# Side-chain chemistry at the interface between a minibinder and a MarR family regulator

A surface that changes character along its length poses a particular chemical problem, because no single kind of side chain can complement all of it. The site studied here, on a DNA-binding MarR family transcriptional regulator from Thermomonosporaceae, was largely helical and ran from an acidic end, through a stretch of glycines and hydrophobic residues, to a region rich in arginine. Its partner was a helical minibinder of 70 residues.

Target sequence: MGQDRLGVSAVRRLSTGRTVDDNGPVESEEDTLIGEFGLLLSVSSRLERIAGRALERRAGISHVMLEVLLRLEQGCVSMSHMAQEMILTSGGMTRLIDRMERAGLLTRHTSETDRRVQKASLTAKGRETLARARAVHTQTLQEFYAGPLDDAERAVLRTALERLDAKGRAELPSLG

Starting binder sequence: MLEEQIRKLEEIAAEYGRLGRERPKIASYFQAQMLKVASPRLAKIVEEDYELYYELMDRFERIFDEEKKK

This is the structural model for those sequences.
């Protein structure tokens, strides 16, 4: 089996980037930026899956359930407010709260100040589950998020993420 | 059936992997898009079986990686 020079040469000759643009290989620079953003997205997704599996196996709850528990840690919260902030439909929030109430993690009650408002509060089991889930989640993040990075790398990452967040919030002020 | 729906998602992961092979500098972006497409569809297919969900999402990433490396 000889050489395959024709295949390589044909690919290069099919490039239509022979315009008079003096910026050189624009596709290469654009591809680098797209690839870096893609890495951010794919790593975020993988870490979220690692953490979600650990939460399910070791604390018996999902990411979204942990978020509800964290929101209720400071006191009771209206269900409609949580639905808005978590970007869930009212039906989706109701189904989530029903499941968590059946698991004994929270209870519903009518607001003392507005009887049209339903609020949720943690039970003792809910607080215990939150403590366990928090420990599991922290251990996972220590291993898979913090562990691969030294202190300087983590500090730079934090600053970079804060800059990206600030720029994005200026463009899209509401995250819902 | 469920197995056929899962197989279609595997084919999608492989297709994205081939795109990553053709454009290696942006393969991570194609991987991210594959996950975004597959995740909600798989969640609907496997419903409450979280172990199967996570196992299959890992498999789709492996399929992507294997196709990309060819």
């Amino acid at each position: 089996m000889g050489q395959d020079r024709l295949g390589v040469s044909a690919v290069r000759r099919l490039s239509t980037g022979r315009t008079v643009d003096d910026n050189g290989p624009v596709e290469s620079e654009e591809d680098t930026l797209i690839g870096e953003f893609g890495l951010l997205l794919s790593v975020s997704s993988r870490l979220e899956r690692i953490a979600g599996r650990a939460l399910e196996r070791r604390a018996g709850i999902s990411h979204v359930m942990l978020e509800v528990l964290l929101r209720l840690e400071q006191g009771c919260v209206s269900m409609s407010h949580m639905a808005q902030e978590m970007i869930l439909t009212s039906g989706g929030m109701t189904r989530l709260i029903d499941r968590m109430e059946r698991a004994g993690l929270l209870t519903r009650h009518t607001s003392e100040t507005d009887r049209r408002v339903q609020k949720a509060s943690l039970t003792a089991k809910g607080r215990e589950t939150l403590a366990r889930a928090r420990a599991v989640h922290t251990q996972t993040l220590q291993e898979f998020y913090a562990g691969p990075l030294d202190d300087a790398e983590r500090a730079v990452l934090r600053t970079a993420l804060e800059r990206l967040d600030a720029k994005g919030r200026a463009e899209l002020p509401s995250l819902g | 059936m469920l197995e056929e729906q899962i197989r279609k998602l595997e084919e999608i992961a492989a297709e994205y992997g081939r795109l990553g092979r053709e454009r290696p500098k942006i393969a991570s972006y194609f991987q991210a898009q594959m996950l975004k497409v597959a995740s909600p569809r798989l969640a609907k297919i496997v419903e409450e079986d979280y172990e199967l969900y996570y196992e299959l999402m890992d498999r789709f990433e492996r399929i992507f990686d294997e196709e990309k490396k060819k």

Each mutant was made from the baseline, meaning the best design up to that point, and was compared with it. All structures were predicted by computation, and all outcomes came from scoring those modelled interfaces, with nothing measured.

## Helix 3 and the basic end of the site

The replacement Y54E scored far below the starting design. Binder Tyr54, in helix 3, had rested against target Arg49, Gly52 and Arg53, with its backbone hydrogen-bonded to Arg53. The glutamate mutant could not be placed reliably on the target. Although an acid might seem suited to nearby arginines, the result suggested that charge could not substitute for a ring able to lie over a glycine and along the flanking side chains.

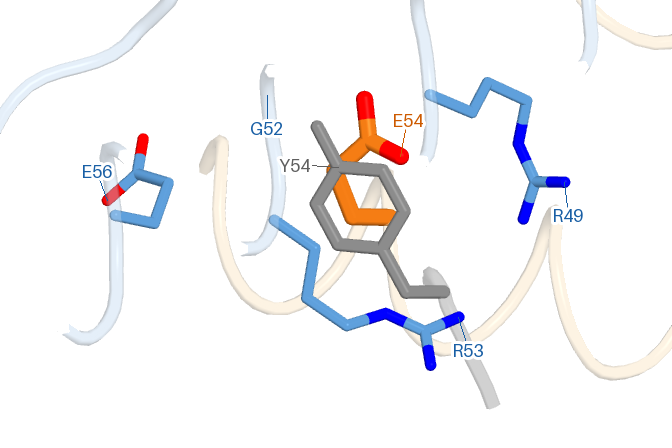
Y54E beside target Arg49, Gly52, Arg53 and Glu56, with the old side chain in gray, the new one in orange and target residues in blue. In every panel, a dashed line is a polar contact in that particular model; the discussion ignores those that don't recur across predictions.

E51G scored below the baseline. Binder Glu51, a turn earlier in the same helix, had formed a salt bridge with target Arg57, and the mutant had no dependable binding geometry. Loss of the ion pair was a plausible cause, although glycine may also have loosened the helix.

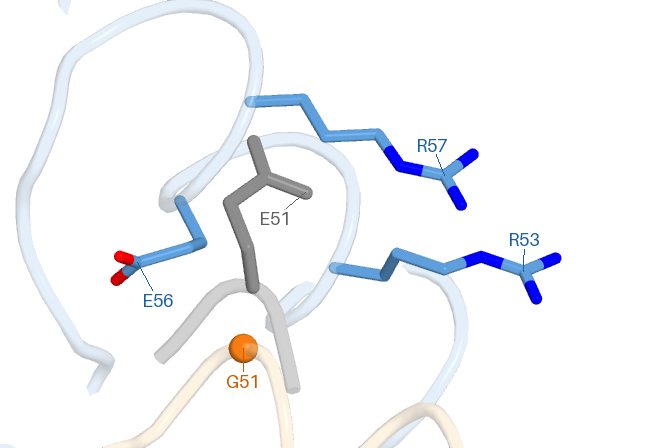
E51G with target Arg53, Glu56 and Arg57.

## Helix 2, its preceding loop and the neighbouring helix 3

With K25D, the design fell below the baseline. Binder Lys25, near the start of helix 2, had lain against target Asp31, whereas the aspartate's contacts could not be established. The long lysine side chain may have supplied packing that a short one could not.

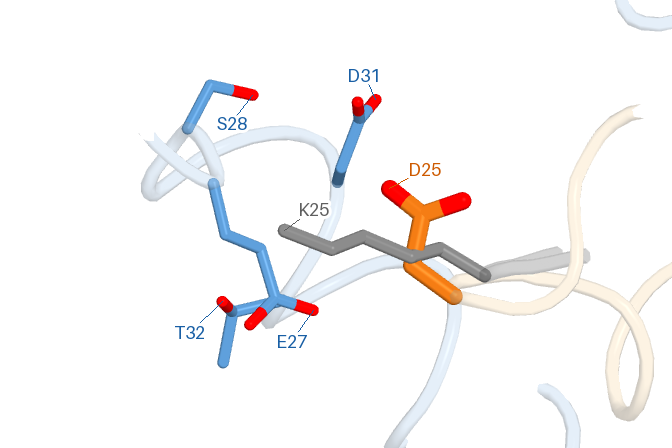
K25D with target Glu27, Ser28, Asp31 and Thr32.

The double mutant S28Q+D58E scored far below the baseline. Binder Ser28 had sat against target Gly38 and Leu39 and hydrogen-bonded to the backbone of Gly35 and Leu39, while binder Asp58, in helix 3, had paired with target Arg49 and Arg53. No convincing complex emerged for the mutant. Both replacements lengthened a side chain and could have disturbed a close fit, but their effects were inseparable.

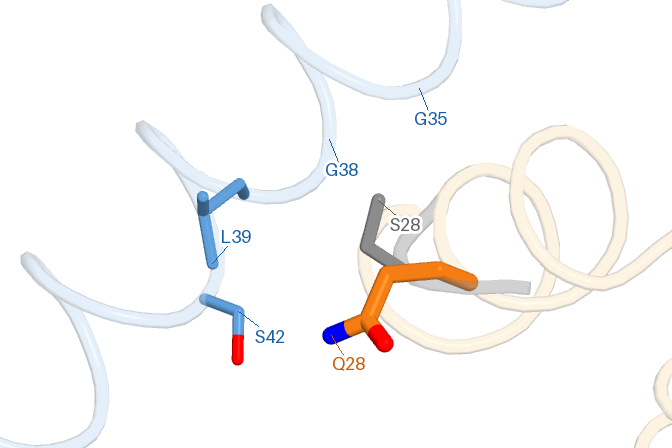
S28Q with target Gly35, Gly38, Leu39 and Ser42.

A32Q also came out far below the baseline. The methyl group of binder Ala32, in helix 2, had nestled against target Leu41 and Ser42. The mutant's placement was uncertain, so no clash could be demonstrated, but glutamine was probably too large for a point where the helices approached closely.

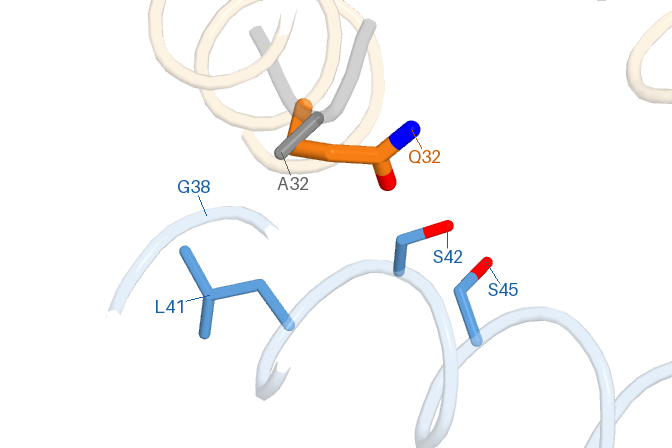
A32Q with target Gly38, Leu41, Ser42 and Ser45.

The score for Y54R was far below that of the baseline. The replacement removed the ring that had covered target Arg49, Gly52 and Arg53, and no reliable arrangement took its place. Repulsion between arginines may have contributed, but since glutamate had also fared badly here, loss of the tyrosine was the simpler explanation.

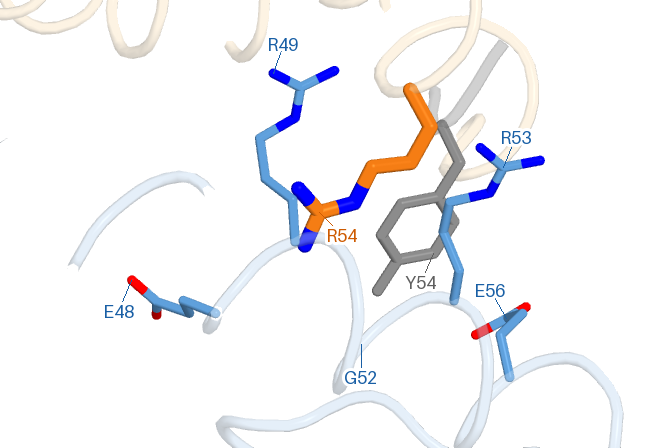
Y54R with target Glu48, Arg49, Gly52, Arg53 and Glu56.

R23N+K25G scored far below the baseline. Both original residues had engaged target Asp31, binder Arg23 through a salt bridge from the loop and binder Lys25 through packing. The mutant, whose position on the target remained unresolved, had less positive charge facing the acidic end and presumably a more flexible start to helix 2. Neither replacement could be blamed individually.

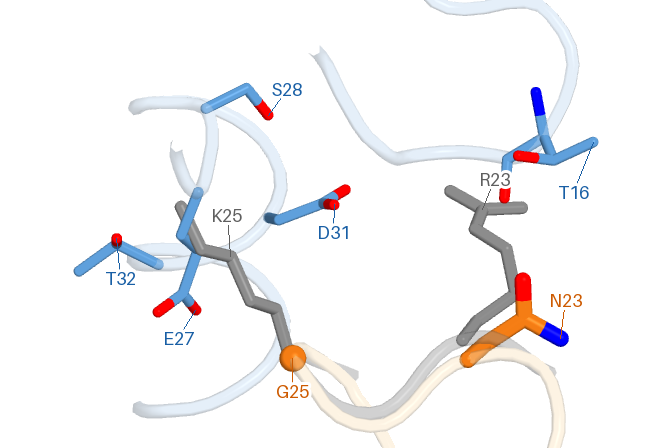
R23N+K25G with target Thr16, Glu27, Ser28, Asp31 and Thr32.

The combination S28A+E61F likewise landed far below the baseline. Alanine lacked the hydroxyl of binder Ser28, and phenylalanine could not reproduce the salt bridges from binder Glu61, in helix 3, to target Arg46 and Arg49. Leaving those arginines without this acidic partner seemed costly, although the paired replacements and the lack of a trustworthy model left that an inference.

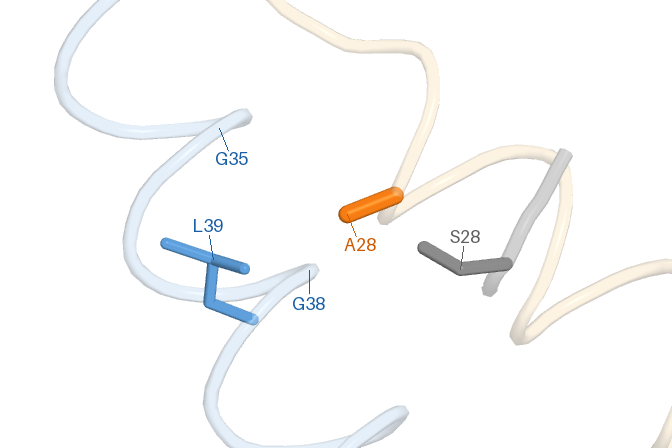
S28A with target Gly35, Gly38 and Leu39.

K25A, made alone, scored far below the baseline. It removed most of the side chain that had touched target Asp31, and the prediction did not settle on a complex. Every shorter residue tried at binder position 25 had thus accompanied a decline, consistent with a role for lysine's reach or charge. The contacts did not explain why alanine fared worse than aspartate.

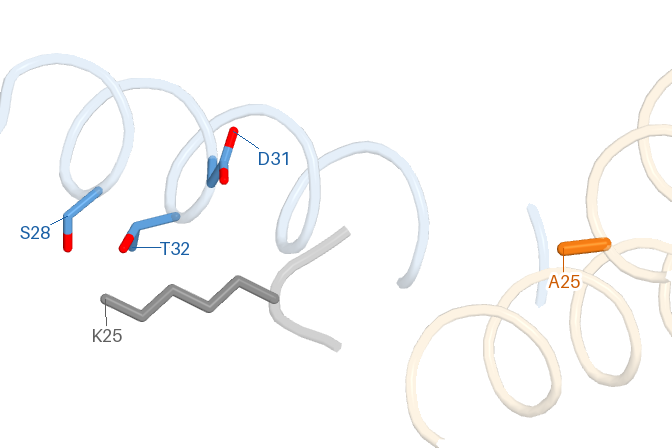
K25A, laid onto the earlier design's pose, with target Ser28, Asp31 and Thr32.

I26R scored above the baseline. Binder Ile26, in helix 2, had made nonpolar contact with target Asp31 and Ile34. Arginine preserved that packing and added salt bridges to target Glu30 and Asp31, suggesting that its aliphatic stem stood in for isoleucine while its charged tip complemented the acids. Elsewhere, binder Tyr54 gained a hydrogen bond to the backbone of target Arg53, and binder Ser28 lost its hydrogen bonds to the backbone of target Gly35 and Leu39. I26R was carried forward.

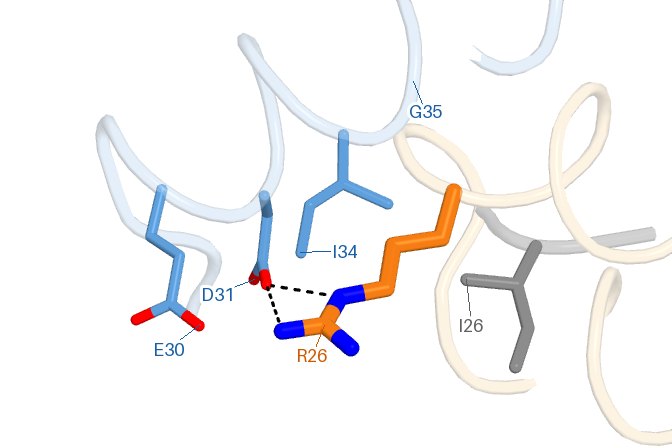
I26R with target Glu30, Asp31, Ile34 and Gly35.

Adding L35Y gave a score above the new baseline. Binder Leu35, farther along helix 2, had only grazed target Ser45 and Arg49. Tyrosine lay against target Ser42 and Ser45 and formed a hydrogen bond with Arg46. A larger side chain with a polar tip appeared to suit this polar patch, which leucine had left mostly unused. The baseline now carried I26R+L35Y.

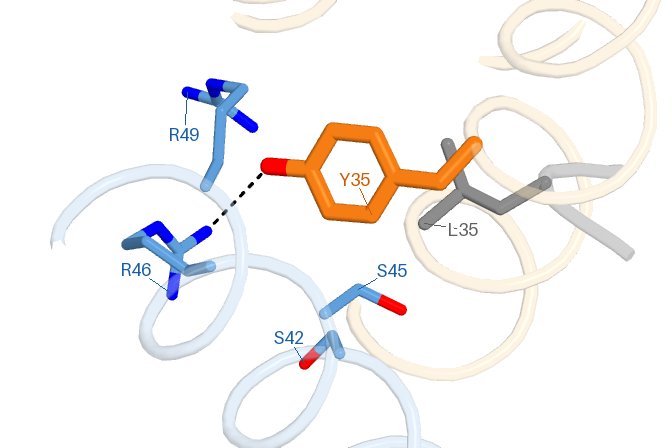
L35Y with target Ser42, Ser45, Arg46 and Arg49.

## The target's arginines and the rim of the interface

Q31Y+Y54W scored far below this baseline. Binder Gln31, in helix 2, had hydrogen-bonded to target Arg46, and binder Tyr54 had still occupied the surface around target Gly52. The mutant yielded no credible docked structure. Tryptophan may have been too bulky despite being aromatic, but the tyrosine at position 31 could equally have been responsible.

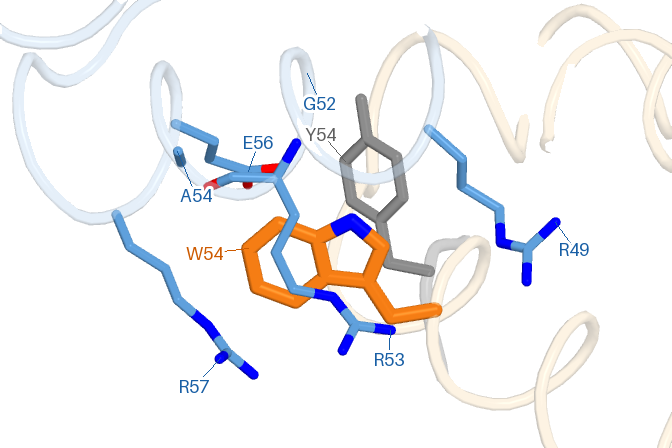
Y54W, laid onto the earlier design's pose, with target Arg49, Gly52, Arg53, Glu56 and Arg57.

For P24K+E61D, the score again lay far below the baseline. Binder Pro24, at the head of helix 2, had made only marginal contact with target Glu27, whereas binder Glu61 had bridged target Arg46 and Arg49. The new contacts were too uncertain to interpret. Aspartate kept the charge but may have lacked the reach, and removing proline may separately have altered the start of the helix.

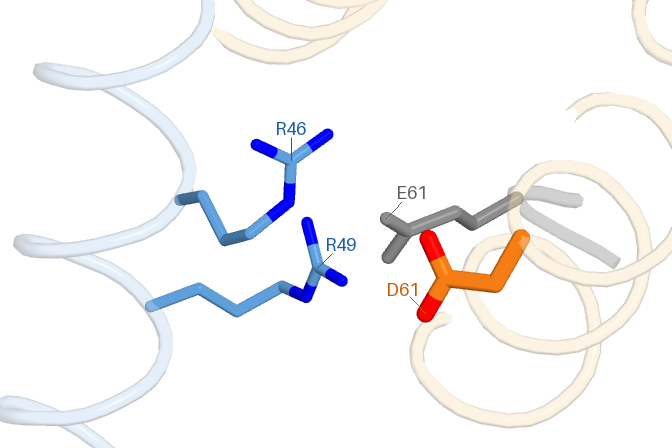
E61D, laid onto the earlier design's pose, with target Arg46 and Arg49.

E48D scored about level with the baseline and was not retained. Binder Glu48, in a loop, had formed a salt bridge with target Arg99, which the shorter aspartate scarcely reached. Binder Tyr35 meanwhile gained a hydrogen bond to target Arg49. Either these changes offset each other or the loop's ion pair contributed little.

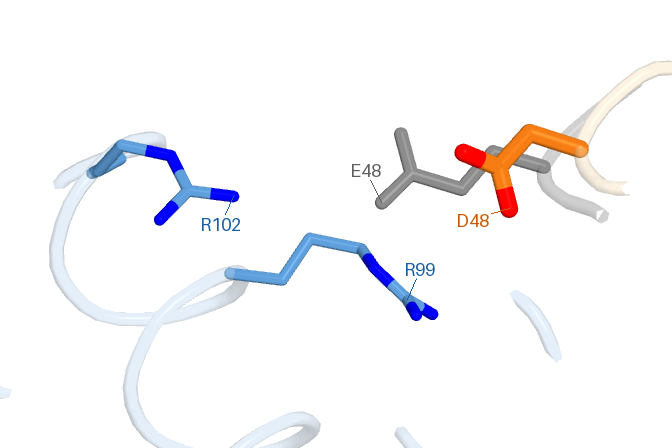
E48D with target Arg99 and Arg102.

The pair S28P+Q31E scored above the baseline. Binder Pro28 fitted against target Gly38 and Leu39 as serine had, and binder Glu31 turned the earlier hydrogen bond with target Arg46 into a salt bridge, while binder Tyr35 lost its contact with target Ser42. The added charge, on a side chain of nearly unchanged shape, offered a reasonable explanation. Proline might also have helped by stiffening the early part of helix 2, where the serine's hydrogen bonds to the target had already gone. Neither was tested alone, and both were carried forward.

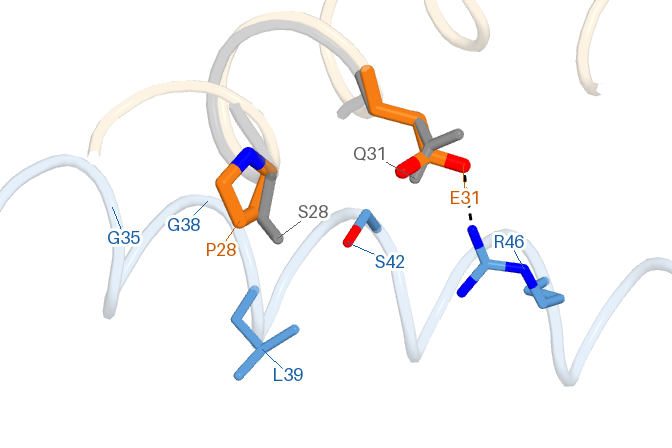
S28P+Q31E with target Gly35, Gly38, Leu39, Ser42 and Arg46.

Y35H dropped the score far below the updated baseline. Binder Tyr35 had contacted target Ser45 and hydrogen-bonded to Arg46, but the histidine mutant could not be positioned with any assurance. Since leucine had also been inferior here, the site seemed to favor the length of tyrosine and its terminal hydroxyl.

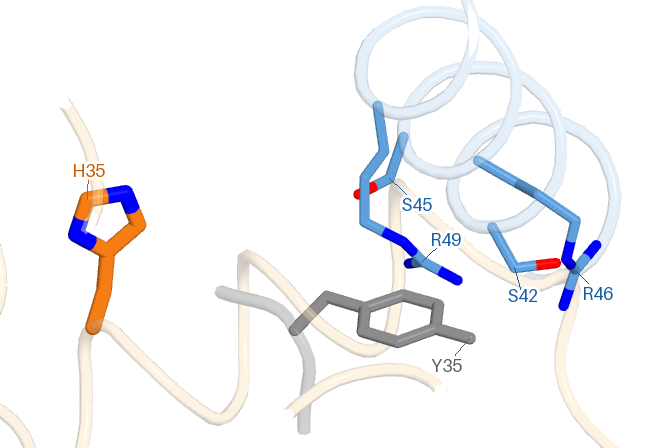
Y35H, laid onto the earlier design's pose, with target Ser42, Ser45, Arg46 and Arg49.

E48A left the score essentially unchanged, and the baseline was kept. By this stage binder Glu48 only brushed target Arg99, and alanine made no consistent contact at all, although the binder shifted on the target. Together with E48D, this suggested that the loop position mattered little to predicted binding.

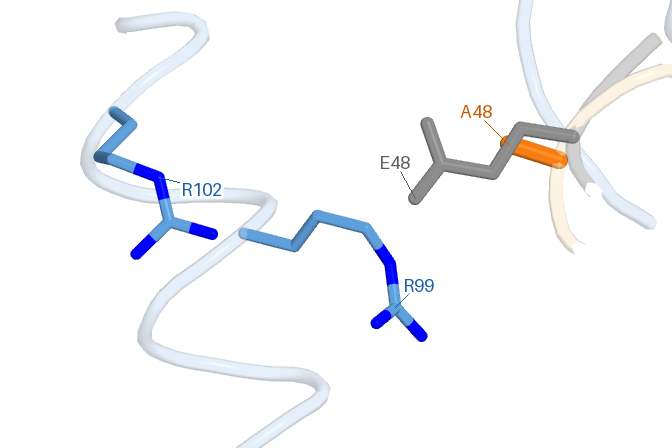
E48A with target Arg99 and Arg102.

Y54E+D58Q scored far below the baseline. Binder Tyr54 had covered target Arg49, Gly52 and Arg53 and hydrogen-bonded to the backbone of Gly52 and Arg53. Glutamate kept only the contact with Arg49, to which it added a salt bridge. Binder Gln58 hardly reached target Arg49 and Arg53, both formerly paired with Asp58, and binder Met57 lost its packing against Arg49. The new ion pair apparently could not repay these losses. Because Y54E alone had already been very damaging in the starting design, the separate cost of D58Q remained unknown.

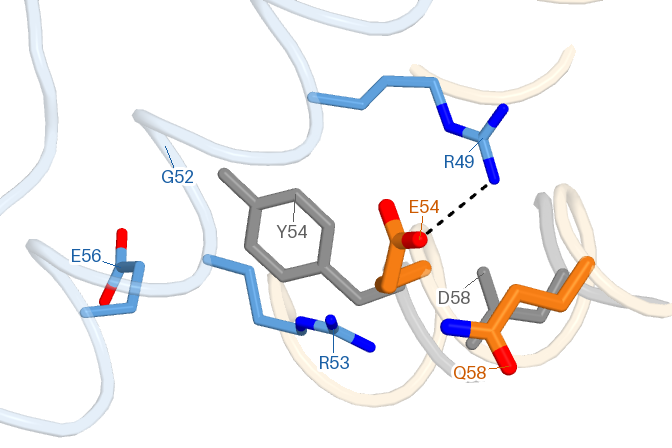
Y54E+D58Q with target Arg49, Gly52, Arg53 and Glu56.

## The interface as a whole

The best design carried I26R+S28P+Q31E+L35Y. It scored far above the starting design, and its interface was predicted with confidence.

Final binder sequence: MLEEQIRKLEEIAAEYGRLGRERPKRAPYFEAQMYKVASPRLAKIVEEDYELYYELMDRFERIFDEEKKK

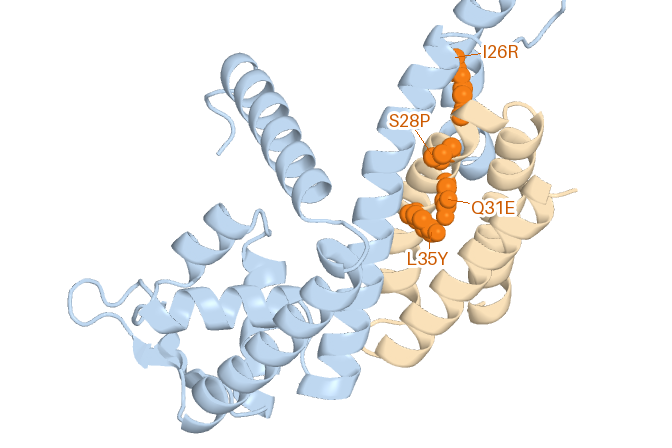
The final complex, with the target in pale blue, the binder in pale orange and the side chains that differ from the start as orange spheres.

The predictions favored a binder whose chemistry changed in step with the target's. At the acidic end, they preferred long basic side chains, with binder Arg23, Lys25 and Arg26 gathered around target Asp31 and Arg26 also reaching Glu30. In the middle, compact residues at binder positions 28 and 32 lay close to the target helix, and binder Tyr29 rested on target Ile34 and Gly38. Helix 1 added contacts from binder Glu15 and Leu19 to target Val8 and Val11, respectively, although these positions, like Tyr29, were never varied.

At the basic end, the predictions favored tyrosines combined with acids. Binder Tyr35 reached target Ser45 and Arg46, and binder Tyr54 lay over target Gly52. Around them, binder Glu31, Glu51, Asp58 and Glu61 paired with the target's arginines, though among these acids only Glu51 was tested in isolation. Binder position 48 tolerated both aspartate and alanine. The changes to avoid, according to the models, were shortening Lys25, putting a larger residue such as glutamine in place of Ala32, removing the acids of helix 3, exchanging Tyr35 for a shorter side chain, and trading the ring of Tyr54 for a charge of either sign.